User: An exposed phenylalanine on a helix, next to an open strand edge, marks this site on an acyl-CoA thioesterase from Bdellovibrionales.

The target is: MSRVFETQITIKFRDADPAQIMYFGNLFSFAHDCFEEFIVAAGYAWKEWFRKGDYMIPIRHAESDFLSPFRPGETYDVSVTVAQIRDTSFQMKYVFSKEGRRHGVVTMVHAVLDSATMQKTPVPRELRDRLTPYVEASA

The starting minibinder is: NPLFEADYFEIEILAYSSGKVEVRLTAESGVRADKTTNSLQDALDWLNPYIKGKEFKISIDFLDD

Co-folded model of the target and the binder:
């Protein structure tokens, strides 16, 4: 059984051009905002991790399908799942939709690095345990 | 420019730690344009006239150089 984290985003007018279409680069920022909400909801102690400074989770790869335009003033539903967890990385998936239509699908790959050495290191067990319930079922 | 007439694009971006960015824009027809910029923002600005309001897939790799 796979869990899905549900949230919403609202596109502000400053996020769009004069033709009232969201500037597409902003979608990655919104996905990252959803990531931060997800981690808190999954019970991971971000304060503890960042306070200690033991690990970094930089984005190594980002990918997005833009299927329909995003418009300012509109609110979109976001489904957050974990596409996979690897030894030293994990991949998040974000599906943006409104009224039954997908507007975008974003995936982001986070590498896990030891802060002192800047080398890849295994996904910490605590983080892995918080991500695992949200791993998508295999097709 | 046939790129303005395309309905779908695939976009590949390599963003380097130096600030260099390489962009490849490919239309469904196979027609391509490449661009090298000094920032991701410049790359996105270059792409926008082609892809605004259309469907596309974009990938970004973040690399060290």

How do they meet?

Model: All structures and outcomes here are computed rather than measured, so even plausible effects on binding remain predictions. That phenylalanine, target Phe24, touches binder Leu44, Leu47, Ile51 and Phe56. The binder's helix also meets target Tyr23, while its fourth strand pairs with the target's backbone from Arg60 to Phe66.

User: What does changing binder Glu55 to Asp do? It sits in a loop against target Leu67.

Model: Predicted affinity is lower. Asp55 only grazes target Phe66 and Leu67, suggesting it is too short to pack there. A salt bridge appears between binder Asp64 and target Arg60 but does not compensate.

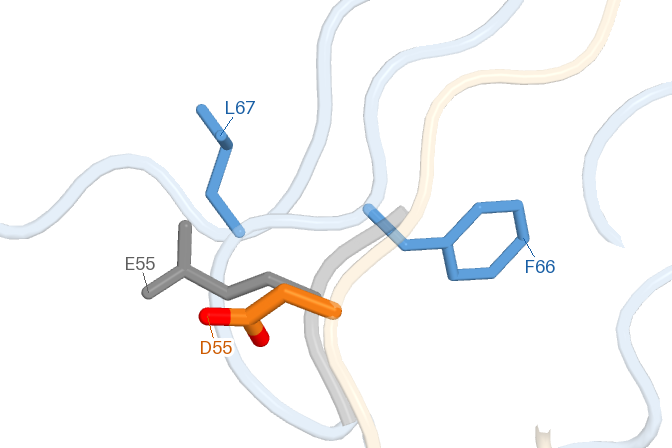
Glu55 to Asp, with the old side chain gray, the new one orange, and target Phe66 and Leu67 blue. Throughout, dashed lines are the polar contacts of just the one model drawn; the text counts only contacts that most of the models share.

User: And Asn48 to Ser, where the binder's helix rests on target Tyr23?

Model: This is predicted to destabilize the complex. Ser48 makes no lasting target contact, probably for lack of reach, although the Asp64 salt bridge appears again.

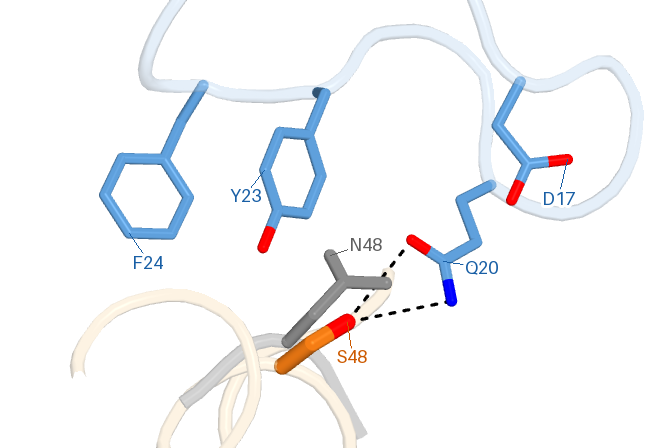
Asn48 to Ser, with target Asp17, Gln20, Tyr23 and Phe24.

User: Binder Ile51, also helical, leans on target Phe24. What about Ile51 to Val?

Model: Predicted affinity is higher, making this variant the current lead. Val51 still touches Phe24 and may fit more comfortably. The Asp64 salt bridge forms too, but it also accompanies both losing variants, so the contacts do not clearly explain the gain.

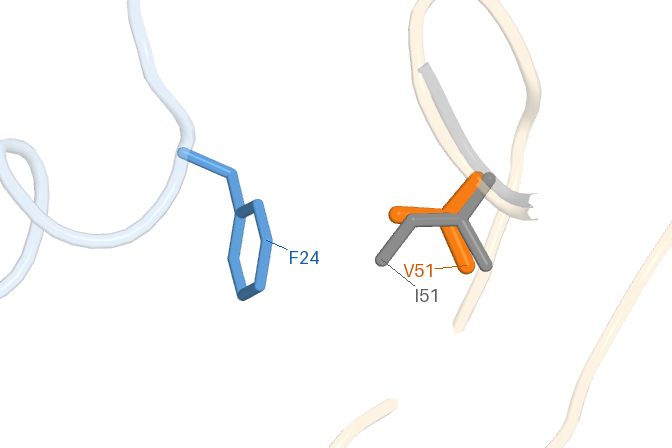
Ile51 to Val, beside target Phe24.

User: In that lead, helix residue Leu44 also touches target Phe24. How does Leu44 to Phe fare?

Model: The substitution is predicted to stabilize the complex and is carried forward. Phe44 spreads across target Tyr23, Phe24, Gly25 and Phe28. Glycine has no side chain, so the ring plausibly fills space left among the target's aromatics.

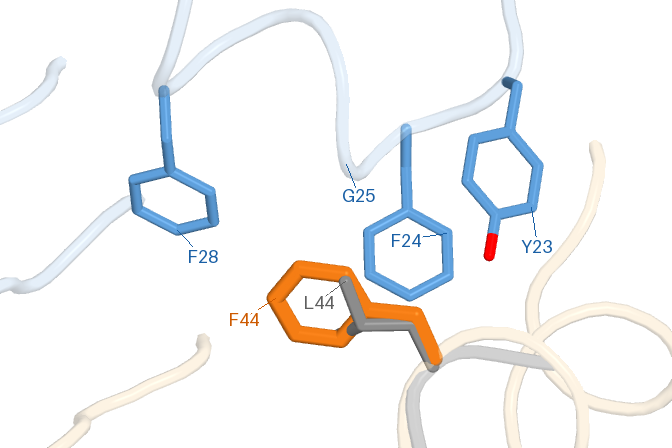
Leu44 to Phe, with target Tyr23, Phe24, Gly25 and Phe28.

User: On the binder's pairing strand, Ser59 just brushes target His61, Ala62 and Glu63. What follows from Ser59 to Lys?

Model: Predicted affinity is about the same, so serine stays. Lys59 lies against Glu63 without forming a salt bridge, while binder Phe44 loses target Tyr23. An exposed contact like this may be worth little.

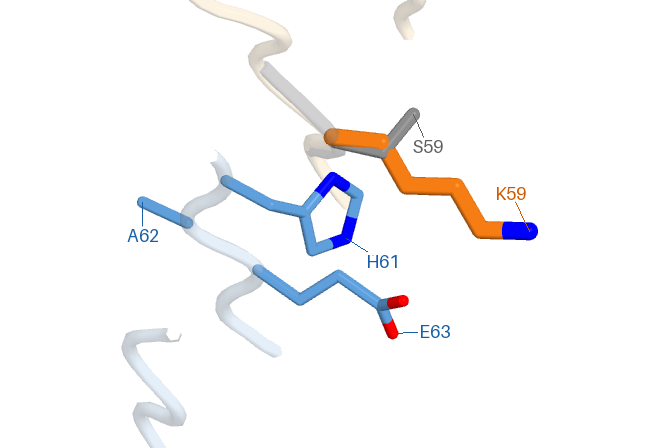
Ser59 to Lys, with target His61, Ala62 and Glu63.

User: What about Glu22 to Phe, in the binder's second strand? The glutamate has no persistent target contact.

Model: The complex's predicted stability hardly changes, and the current lead stands. Phe22 does not engage the target either, presumably being too distant.

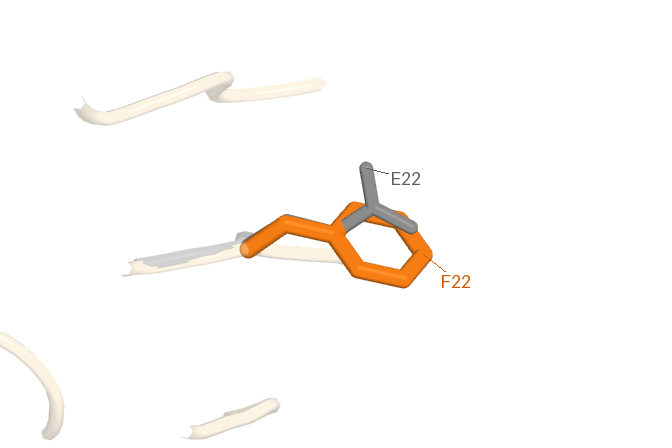
Glu22 to Phe, with no target residue near enough to draw.

User: Binder Ile60 rests on target Phe28, and its backbone hydrogen-bonds to His61 and Ala62. What does Ile60 to Val do in this strand?

Model: It lowers predicted affinity. Val60 keeps the hydrogen bonds but loses Phe28, so isoleucine's extra carbon probably supplies useful hydrophobic packing.

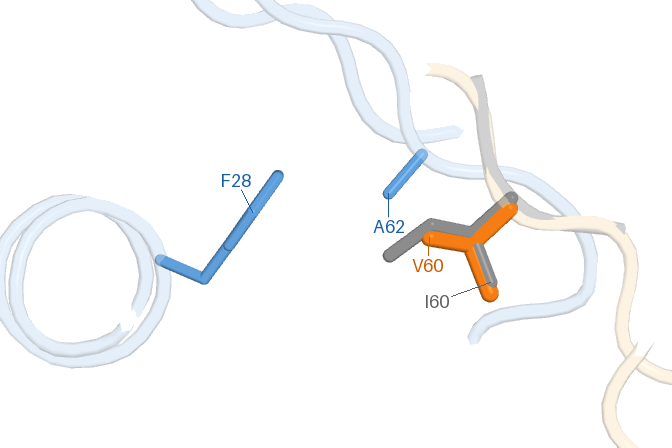
Ile60 to Val, with target Phe28 and Ala62.

User: Along that strand, Phe56 nestles against target Phe24 and Phe66 and pairs with the Phe66 backbone. And Phe56 to Arg?

Model: Arginine is predicted to destabilize the complex. It retains those contacts, but binder Gln41, Phe44 and Asp45 lose interactions with target Tyr23. A charged group likely suits these aromatic surroundings less than a nonpolar ring does.

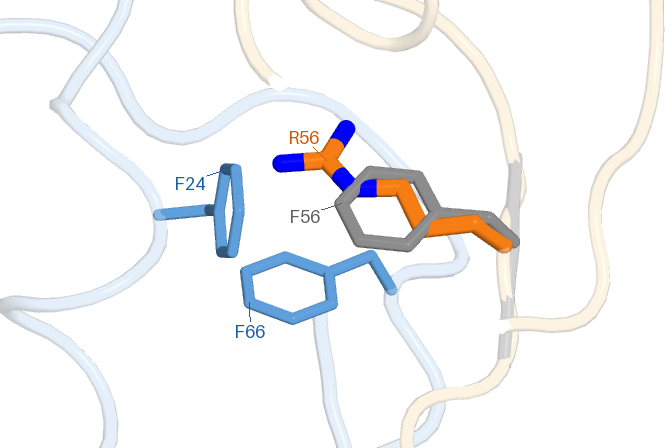
Phe56 to Arg, with target Phe24 and Phe66.

User: How about binder Ile60 to Thr, at the contact with target Phe28?

Model: Predicted affinity is far lower. The backbone bonds survive, but the Phe28 contact disappears, as does binder Lys57's packing against target Glu63. Threonine is about valine's size, so its polarity may explain the larger penalty.

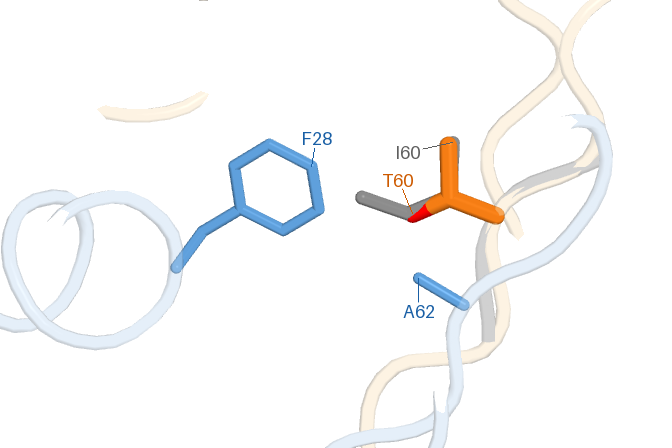
Ile60 to Thr, with target Phe28 and Ala62.

User: And Glu55 to Phe, where the binder's loop meets target Leu67?

Model: This variant has lower predicted affinity than the current lead. Phe55 still meets Leu67, while binder Lys57 stops packing against target Glu63. Touching Leu67 is apparently not enough, and glutamate's combination of length and polarity may matter.

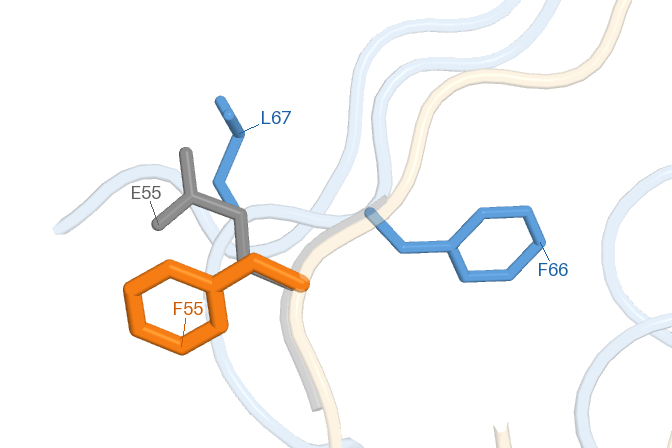
Glu55 to Phe, with target Phe66 and Leu67.

User: What happens with binder Ile60 to Tyr, again opposite target Phe28?

Model: It is predicted to destabilize the complex greatly. Tyr60 keeps the backbone bonds but lies against target Ala62 instead of Phe28. Binder Asp61 gains packing with target His61, yet binder Lys57 loses target Glu63 and binder Phe62 loses target Ile59. The bulky ring probably disturbs the strand's fit.

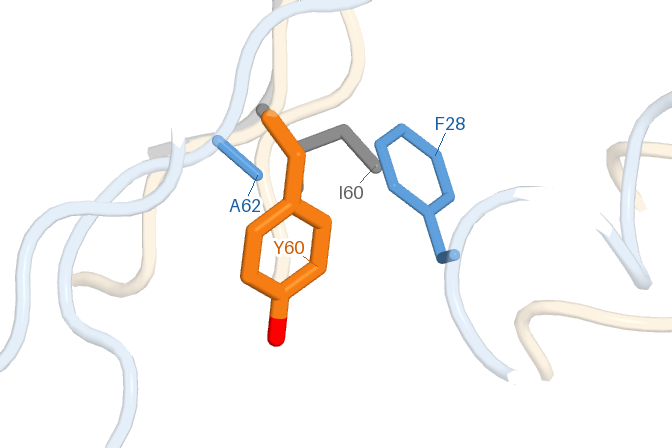
Ile60 to Tyr, with target Phe28 and Ala62.

User: Binder Phe44 covers target Tyr23, Phe24, Gly25 and Phe28. What about Phe44 to Tyr?

Model: Predicted affinity is essentially level, so phenylalanine remains. Tyr44 touches only Phe24 and Gly25, and binder Gln41 and Asp45 lose their hydrogen bonds to target Tyr23. A similar ring over Phe24 and Gly25 may suffice.

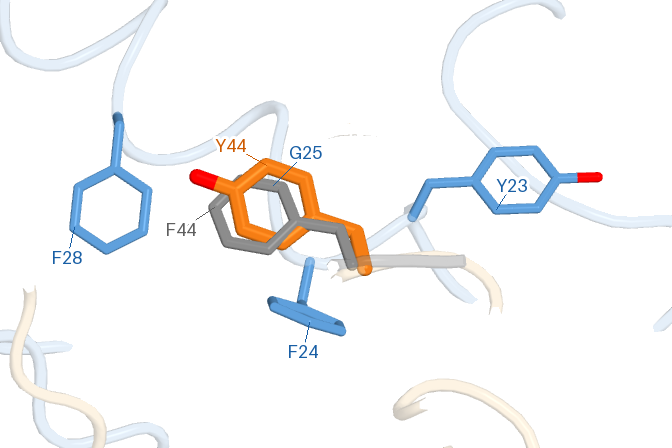
Phe44 to Tyr, with target Tyr23, Phe24, Gly25 and Phe28.

User: Lys57, on the binder's strand, lies along target Glu63 and Asp65, forming a salt bridge with Glu63. And Lys57 to Arg?

Model: There is little change in predicted affinity, and lysine is kept. Arg57 forms salt bridges with both acids, but competition from water may limit their value.

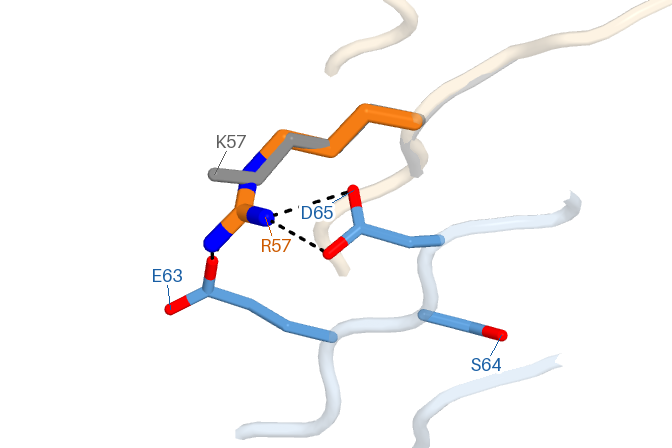
Lys57 to Arg, with target Glu63, Ser64 and Asp65.

User: How does binder Phe44 to Trp fare on the patch around target Phe24 and Gly25?

Model: Tryptophan is predicted to destabilize the complex. It touches target Ile21, Tyr23 and Phe24, leaving Gly25 and Phe28. The helix's hydrogen bonds to Tyr23 vanish, but that also happens with Tyr44, so an oversized ring is the likelier cause.

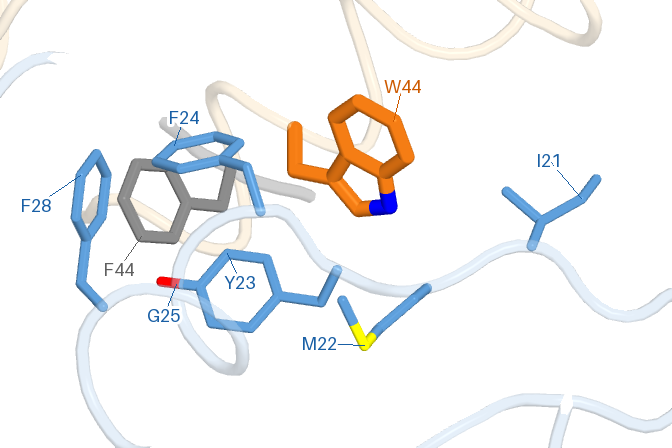
Phe44 to Trp, with target Ile21, Met22, Tyr23, Phe24, Gly25 and Phe28.

User: What about binder Lys57 to Asn, facing target Glu63 and Asp65?

Model: Predicted affinity holds roughly steady, leaving the current lead in place. Asn57 hydrogen-bonds to both acids and the target's Ser64 backbone, and binder Ser59 settles against Glu63. Neutral polar contacts seem able to replace the charge.

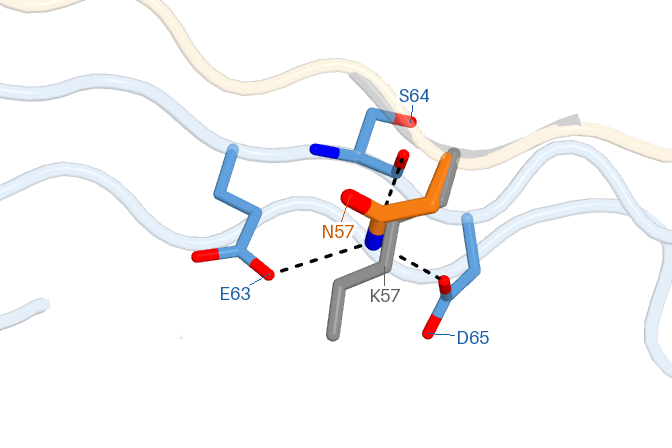
Lys57 to Asn, with target Glu63, Ser64 and Asp65.

User: Binder loop residue Lys52 touches target Ile21 and forms a salt bridge with Asp17. What does Lys52 to Ser do?

Model: Predicted affinity is higher, and serine joins the current lead. Ser52 hydrogen-bonds to Asp17, while the Ile21 contact goes and binder Gln41, Phe44 and Asp45 lose interactions with target Tyr23. A short side chain may cost less to hold still, but the contacts alone do not explain the gain.

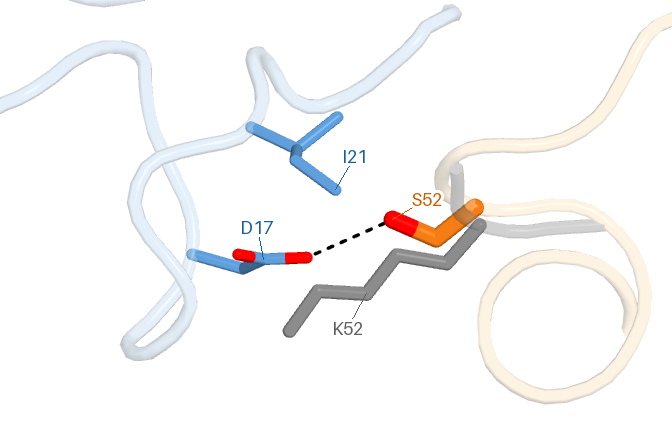
Lys52 to Ser, with target Asp17 and Ile21.

User: Which design is best overall?

Model: The variant combining Leu44 to Phe, Ile51 to Val and Lys52 to Ser has far higher predicted affinity than the start, with a confidently modelled interface.

Its sequence is: NPLFEADYFEIEILAYSSGKVEVRLTAESGVRADKTTNSLQDAFDWLNPYVSGKEFKISIDFLDD

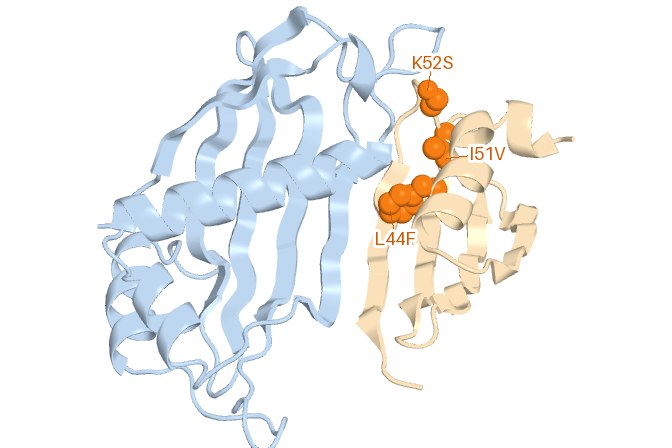
The final complex, with the target pale blue, the binder pale orange and the substituted side chains as orange spheres.

User: What does this target want from a binder?

Model: The predictions favor a strand paired through binder Phe56, Ile58, Ile60 and Phe62, with hydrophobic side chains covering target Phe24, Phe28, Ile59 and Phe66. On the binder's helix, they favor Phe or Tyr at 44 and Val51 alongside Leu47 on target Phe24, and Asn over Ser at 48. In the binder's loop, Ser52 suits target Asp17, and Glu55 does better than Asp or Phe. Binder position 57 accepts Lys, Arg or Asn alike. The predictions argue against Trp at 44, Arg at 56 and shortening Ile60 to Val, and most strongly against polar Thr or bulky Tyr at 60.